Nanobody variants against the RelE toxin

The target was RelE, the toxin of the bacterial RelE/RelB toxin-antitoxin system.

Target sequence: MSIMTLLPRFVEFVFLPSFERTAEGVLSESDIRELECTLLENPREGPVMRGTGGVRKARAAIEGRGKSGSARVIYLYVEARAKIYFLLCFPKNEQANLTPEQTRRIRMLVAQLEAEE

Starting nanobody, numbered sequentially rather than by an antibody scheme: QVQLQESGGGLVQAGGSLRLSCTTSGFIYRFDQISWFRQAPGEEREFVGAIMYGNSVTDYADSVKGRFTISRDNAKNTFYLQMNSLKTEDTAVYYCARDTLTLLASPDDVWGQGTQVTVSS

A model of the two together, with the target as the first chain:
Amino acid sequence: MSIMTLLPRFVEFVFLPSFERTAEGVLSESDIRELECTLLENPREGPVMRGTGGVRKARAAIEGRGKSGSARVIYLYVEARAKIYFLLCFPKNEQANLTPEQTRRIRMLVAQLEAEE
Amino acid sequence: QVQLQESGGGLVQAGGSLRLSCTTSGFIYRFDQISWFRQAPGEEREFVGAIMYGNSVTDYADSVKGRFTISRDNAKNTFYLQMNSLKTEDTAVYYCARDTLTLLASPDDVWGQGTQVTVSS
Repeated sequence: MSIMTLLPRFVEFVFLPSFERTAEGVLSESDIRELECTLLENPREGPVMRGTGGVRKARAAIEGRGKSGSARVIYLYVEARAKIYFLLCFPKNEQANLTPEQTRRIRMLVAQLEAEE
Repeated sequence: QVQLQESGGGLVQAGGSLRLSCTTSGFIYRFDQISWFRQAPGEEREFVGAIMYGNSVTDYADSVKGRFTISRDNAKNTFYLQMNSLKTEDTAVYYCARDTLTLLASPDDVWGQGTQVTVSS
């Protein structure tokens, strides 16, 4: 008899100072907790941003704002170490895409994050 | 509170070499970058290269790759830009900056005052 086993997914969430700063005044603690739950179920939820070395963007709903009240959260999932690093937060209508220079700067950060033990 | 000071600029013949220094003071977070930019008169500021503070990983603009190298001396809180095989197109004021991902934009980074590099033919 085949039984589908639901294994709890363990992921450590690491909040970089860059995320804490950009999320301040944009996402509440409950908003972040909802995003964490989403990413626990599917760490690859957000599409990969081209050229970043694996950084993903996710939509975080802002409580009390409906669908139009959302922010983009930039994160890196390092599967080998079971970590999700929250890097940046933007209100939806302030930053649609990274410039080539921003992408380069993020890629260097990604290289360091992936090299940490 | 972070401060950066460039030095080492000057006049050099095409094909020559020059080493710039960026001396830092204050706290720099391990996920910050020390970046080099340059600006020629009437031109926009151009990225040259960067070094990740925490692990010294580097990357460079295509226009300087293979010719320029960034290194550091932690005992002196100093980063270096070694410029080899210089071309007249490399003439510019060179700046170092503490690049923080939280800003994503140049105006909010901490910048040095700049050092002039002039490459004569």

Every structure and binding outcome here is a computed prediction, not a measurement.

Round 1 tried Phe31Gln + Met52Trp + Thr100Tyr + Thr102Leu on the starting nanobody, the first template. In CDR1, Phe31 lay against target Leu16, Leu109, Gln112, Leu113 and Glu116, while CDR2's Met52 covered target Met108, Leu109 and Gln112. In CDR3, Thr100 grazed target Arg105, and Thr102 met target Ser18 and Arg21. The variant showed greatly reduced predicted binding. It could not be placed reliably, perhaps because hydrophobic packing was disrupted, but no single substitution could be blamed.

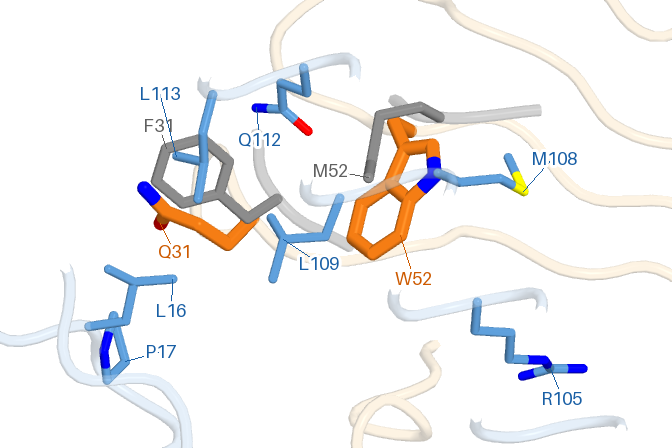
Phe31Gln and Met52Trp, with old side chains in gray, new ones in orange and target residues, including Leu16, Met108 and Leu109, in blue. These views use one predicted model apiece and draw its polar contacts as dashes; a bond that most other predictions lack is treated as absent in the text.

Round 2 made Arg30His in CDR1, where the arginine had a salt bridge to target Glu116 and a backbone hydrogen bond to target Gln112. With this substitution, the nanobody was predicted to bind much like the template, which was retained. Histidine kept the backbone bond but lost the salt bridge, suggesting that this charge pair contributed little.

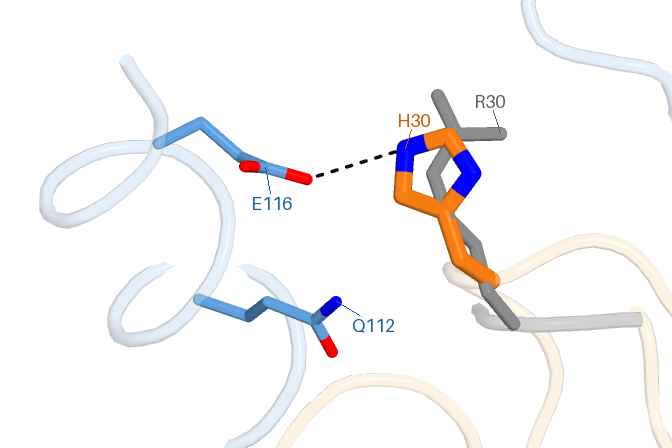
Arg30His beside target Gln112 and Glu116.

Round 3 combined Phe31Asn + Gln33Tyr + Gly54Glu + Leu101Ile. Phe31 sat among the target's leucines, and its CDR1 neighbor Gln33 touched target Arg105 and Met108, hydrogen-bonding to the Arg105 backbone. CDR2's Gly54 skimmed target Gln112, and CDR3's Leu101 contacted target Ser18, Leu88, Arg105, Ile106 and Leu109. Following these substitutions, the nanobody was expected to bind more weakly, and they were dropped. No dependable pose emerged. A small polar residue facing leucines was one plausible cause among several.

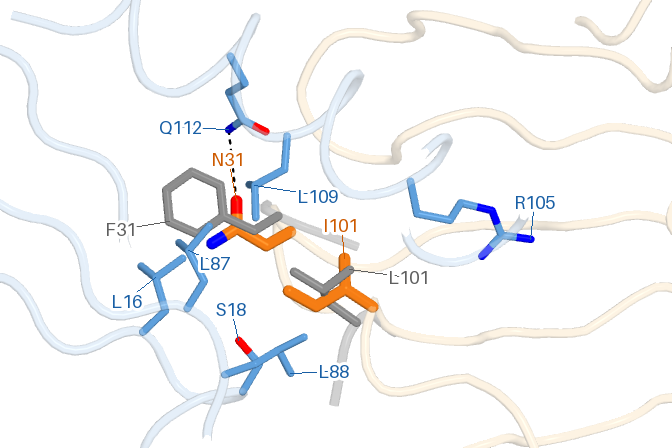
Leu101Ile and Phe31Asn with target residues including Leu16, Leu88 and Leu109.

Round 4 tested Val57Ile in CDR2, where valine only brushed target Met108. Per the model, binding moved neither up nor down to any clear degree, so the template stood. Isoleucine reached target Ala111, while in CDR3 Leu103 gained contacts and Leu101 lost some. These changes may have offset one another.

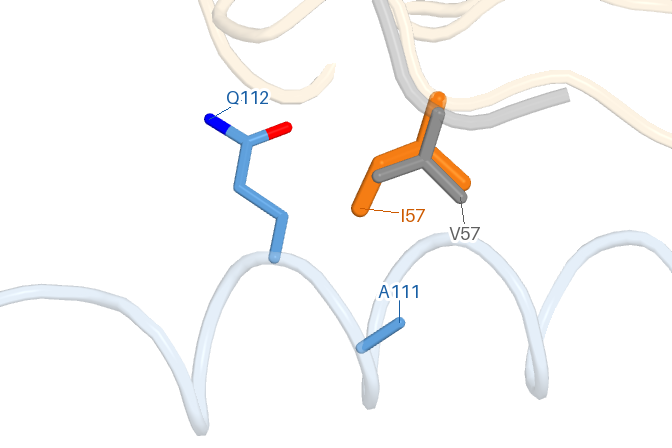
Val57Ile near target Ala111 and Gln112.

Round 5 made Leu101Glu, replacing the CDR3 leucine that lay against target Ser18, Leu88, Arg105, Ile106 and Leu109. The variant showed essentially unchanged predicted binding and was not adopted. The glutamate formed a salt bridge with target Arg21, and binder Leu103 picked up target Leu109, which together probably compensated for the lost packing.

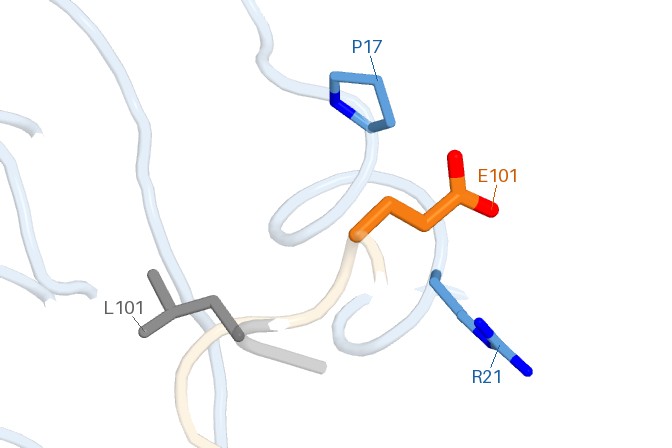
Leu101Glu with target Pro17 and Arg21, the old binder overlaid on the new pose.

Round 6 tried Asp99Arg in CDR3, where the aspartate rested on target Arg105 and formed a salt bridge with it. This time the prediction was for looser binding, and the template stayed. The model gave no trustworthy arrangement, but the charge reversal likely set two arginines repelling each other.

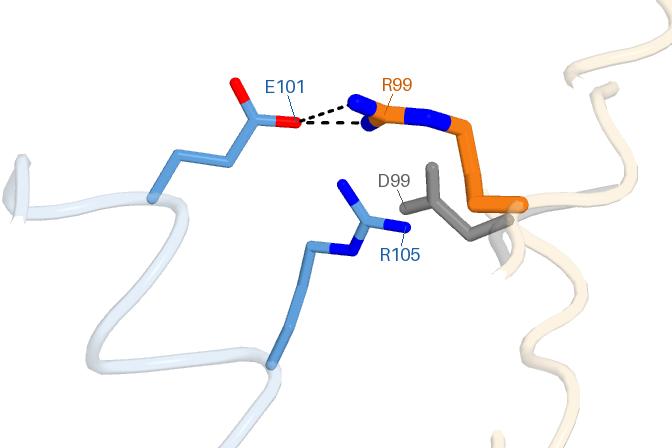
Asp99Arg near target Glu101 and Arg105.

Round 7 made Asn55Ser in CDR2, where asparagine leaned on target Gln112. Following this substitution, the nanobody was predicted to bind more strongly, and it became the template. Serine kept the contact and added a hydrogen bond to Gln112, while binder Val57 settled against target Met108, Ala111 and Gln112. The smaller side chain may have let CDR2 sit closer to the target helix. That apparently outweighed losing binder Arg30's backbone bond and binder Leu101's contact with target Leu109.

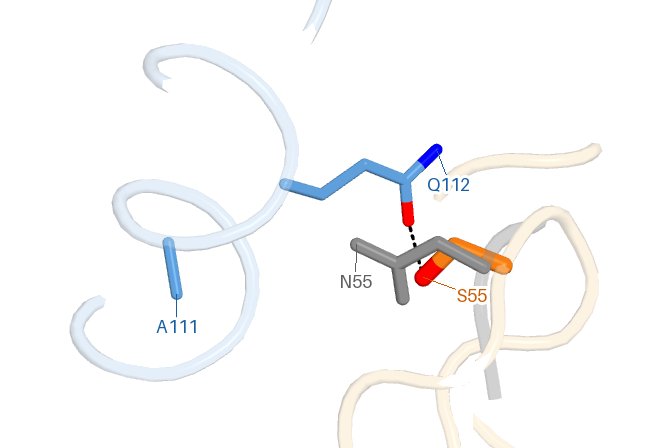
Asn55Ser beside target Ala111 and Gln112.

Round 8 tested Gln33Glu in CDR1. In this template, the glutamine hydrogen-bonded to target Arg104 and the Arg105 backbone, and lay against Arg105 and Met108. Per the model, binding moved downward, so glutamine stayed. Glutamate gained a salt bridge to Arg104 but lost both interactions with Arg105, and binder Ala50 came off target Met108. Glutamine's amide can donate a hydrogen bond to a backbone carbonyl and a carboxylate cannot, which may explain the loss.

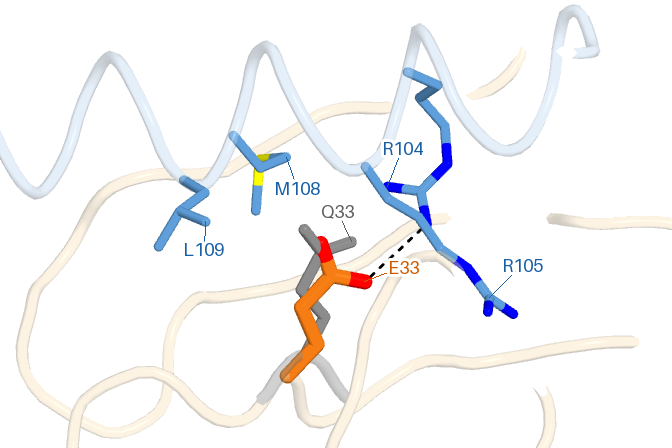
Gln33Glu with target Arg104, Arg105, Met108 and Leu109.

Round 9 made Phe31Leu, replacing the CDR1 ring that touched target Leu16, Leu109, Gln112, Leu113 and Glu116. The variant showed about the same modeled binding, and the template was kept. Leucine held on to the target's leucines but not Gln112 or Glu116. Hydrophobic contact thus seemed to matter more here than an aromatic ring as such.

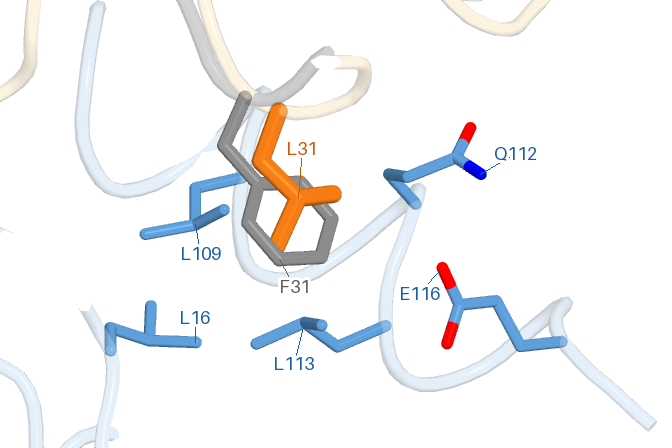
Phe31Leu among target Leu16, Leu109, Gln112, Leu113 and Glu116.

Round 10 tried Met52Tyr in CDR2, where methionine lay across target Met108, Leu109 and Gln112. With tyrosine there, the nanobody was predicted to bind far more loosely, and the substitution was discarded. No reliable pose was available to inspect. A flexible methionine can mold itself to a helix surface, whereas a broad, rigid ring probably did not fit.

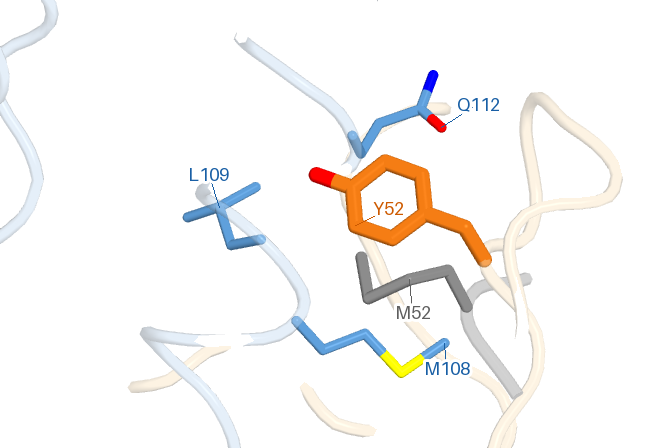
Met52Tyr with target Met108, Leu109 and Gln112.

Round 11 made Asp99Leu in CDR3. The aspartate now formed salt bridges with target Arg104 and Arg105, besides resting on the latter. Following the substitution, modeled binding was stronger, and this variant became the template. Leucine still lay against Arg105, although those salt bridges disappeared, as did one between binder Asp59 and target Arg107. Arginine has a nonpolar stem, and leucine may have covered it without the cost of stripping water from a charged group.

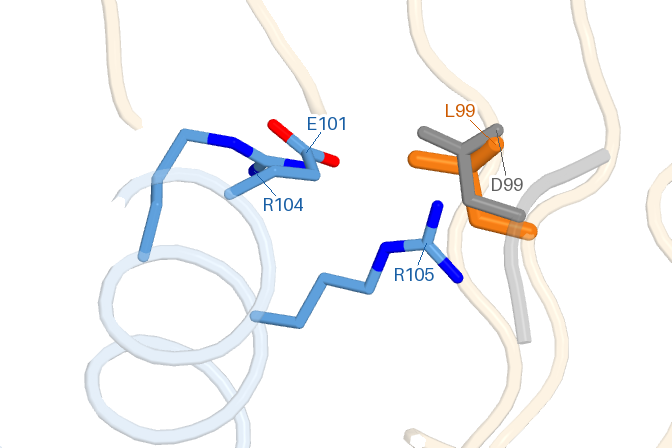
Asp99Leu near target Glu101, Arg104 and Arg105.

Round 12 combined Gln33Glu + Ile51Phe + Asp59Trp + Leu103Tyr. Gln33 bonded to the target's Arg105 backbone and touched Arg105 and Met108. In CDR2, Ile51 grazed target Met108 and Asp59 rested on it, while CDR3's Leu103 met target Leu88 and Gln102, with a backbone bond to the latter. Per the model, binding fell relative to the template, which was retained. Binder Phe51 and Trp59 met Met108 much as before, and binder Tyr103 kept the backbone bond but shifted its packing to target Glu94. Binder Glu33 paired with target Arg104 yet sat near the like charge of target Glu101, and binder Ser55 lost its hydrogen bond. Gln33Glu, unfavorable alone in round 8, probably contributed.

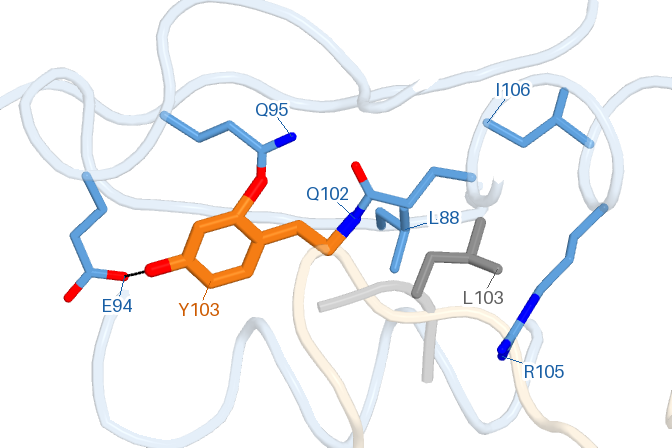
Leu103Tyr with target residues including Leu88, Glu94 and Gln102.

Round 13 tried Arg30Asn + Met52Tyr. CDR1's Arg30 had its salt bridge to target Glu116, and CDR2's Met52 covered target Met108, Leu109 and Gln112. The variant showed sharply reduced predicted binding and was set aside. It had no dependable pose. Since Met52Tyr alone had caused a similar collapse, the tyrosine was the likelier cause.

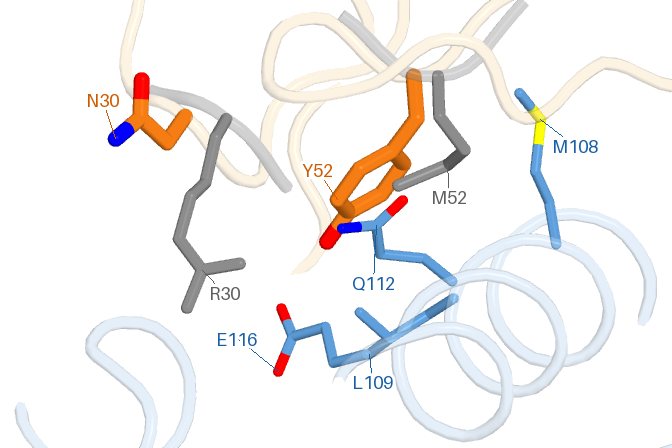
Met52Tyr and Arg30Asn with target Met108, Leu109, Gln112 and Glu116.

Round 14 made Phe31Tyr + Ala105Pro. Phe31 contacted target Leu16, Leu109, Gln112 and Leu113, while CDR3's Ala105 had no lasting contact with the target. For this pair the prediction was tighter binding, and both substitutions entered the template. Tyrosine preserved the ring's contacts and also reached target Glu116, hydrogen-bonding to it. A hydroxyl would suit a hydrophobic patch with an acidic rim. Proline made no consistent contact but might have stiffened CDR3, so the gain could not be assigned to either alone.

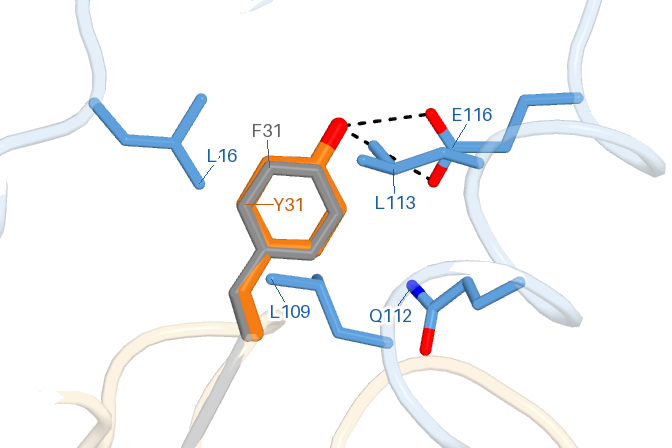
Phe31Tyr among target Leu16, Leu109, Gln112, Leu113 and Glu116.

Round 15 combined Asp59Glu + Thr100Val + Thr102Gly + Ser106Gln. CDR2's Asp59 rested on target Met108. In CDR3, Thr100 had a backbone hydrogen bond to target Arg105, Thr102 skimmed target Arg21, Thr22, Leu88 and Gln102, and Ser106 made no persistent contact. Following these substitutions, the nanobody was expected to bind more strongly, and all were carried forward.

Binder Glu59 lay against target Arg104 and Met108 and formed a salt bridge with Arg107. Binder Val100 kept the backbone bond, and Gln106 only brushed the target. New backbone bonds joined binder Gly102 to target Gln102 and binder Leu101 to target Arg21, although binder Asp108 lost a salt bridge to that arginine. Glutamate's reach and glycine's flexibility may both have helped, but neither was tested separately.

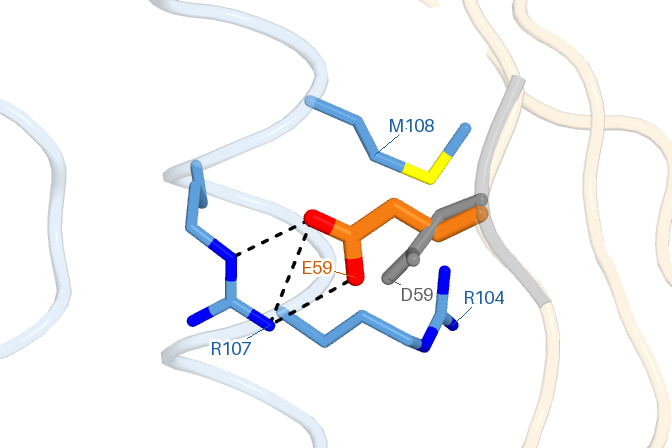
Asp59Glu beside target Arg104, Arg107 and Met108.

Round 16 tested Asp109Phe in CDR3, where the aspartate formed a salt bridge with target Arg105. Per the model, binding moved downward, and the template stayed. Phenylalanine hardly reached Arg105, and the nanobody shifted on the target. Binder Gln33, Val100 and Leu101 lost hydrogen bonds, despite some new CDR3 contacts. The salt bridge had probably helped hold the loop in position.

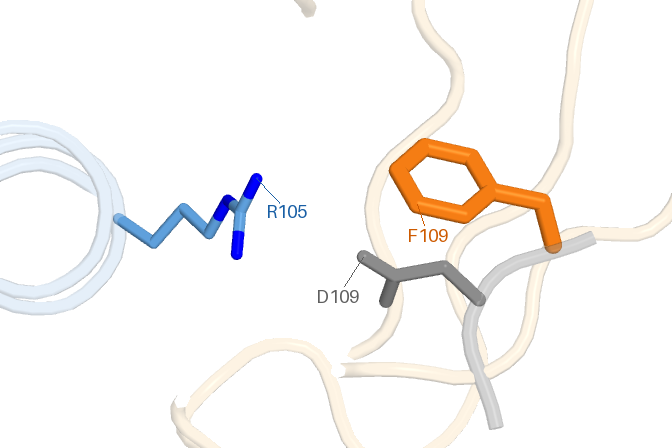
Asp109Phe near target Arg105.

Round 17 made Val100Asp in CDR3, where valine bonded through its backbone to target Arg105. The variant showed reduced predicted binding and was not kept. Aspartate retained that bond and gained a salt bridge with target Arg21, but the backbone bonds from binder Leu101 to target Arg21 and from binder Gly102 to target Gln102 vanished. The new charge pair may have pulled the loop out of a better arrangement.

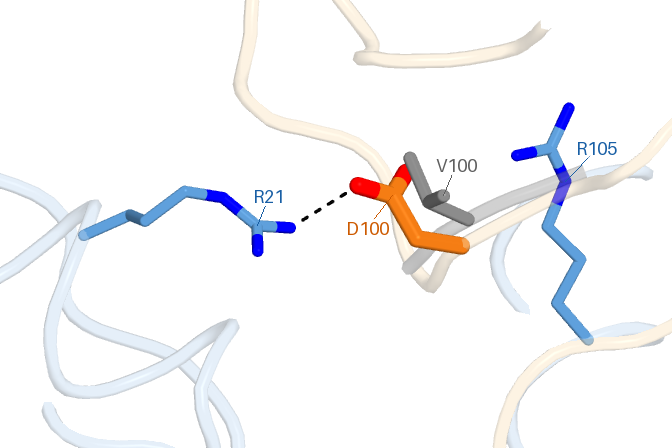
Val100Asp with target Arg21 and Arg105.

The best design overall was the template from round 15, carrying Phe31Tyr + Asn55Ser + Asp59Glu + Asp99Leu + Thr100Val + Thr102Gly + Ala105Pro + Ser106Gln. It was predicted to bind far better than the starting nanobody, with a confidently modeled interface.

Final sequence: QVQLQESGGGLVQAGGSLRLSCTTSGFIYRYDQISWFRQAPGEEREFVGAIMYGSSVTEYADSVKGRFTISRDNAKNTFYLQMNSLKTEDTAVYYCARLVLGLLPQPDDVWGQGTQVTVSS

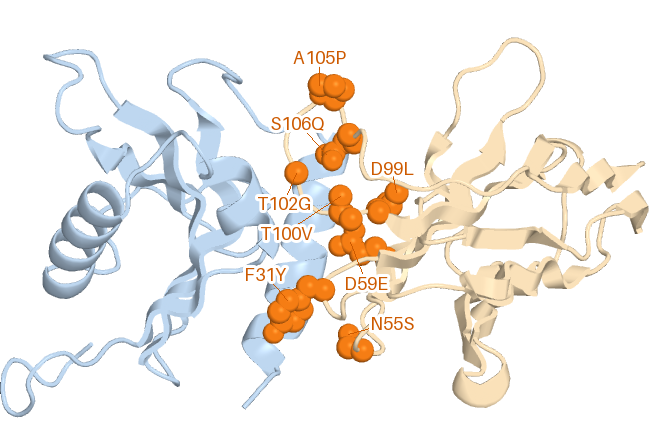
The whole final complex, with the target in pale blue, the binder in pale orange and side chains that differ from the start as orange spheres.

The predictions favored a binder that covered RelE's helix from Glu101 to Leu113 with nonpolar side chains and well-placed hydrogen bonds. Binder position 31 suited a hydrophobic residue against target Leu16, Leu109 and Leu113, with tyrosine also bonding to Glu116. Around target Met108 and Gln112, the preferred binder residues were a flexible methionine at 52 and a small, hydrogen-bonding serine at 55. Target Arg105 was best met by a neutral glutamine at binder position 33, a leucine at 99 and an aspartate at 109. Binder Glu59 and Gly102 added contacts with target Arg107 and Gln102, respectively, though they were favored only as part of a group.

The predictions argued against a bulky ring at binder position 52, arginine at 99, phenylalanine at 109, acidic residues at 33 and 100 and, less certainly, polar amides at 31. Although this face of RelE is rich in arginine, a new salt bridge did not improve modeled binding when it came at the cost of backbone hydrogen bonds or packing.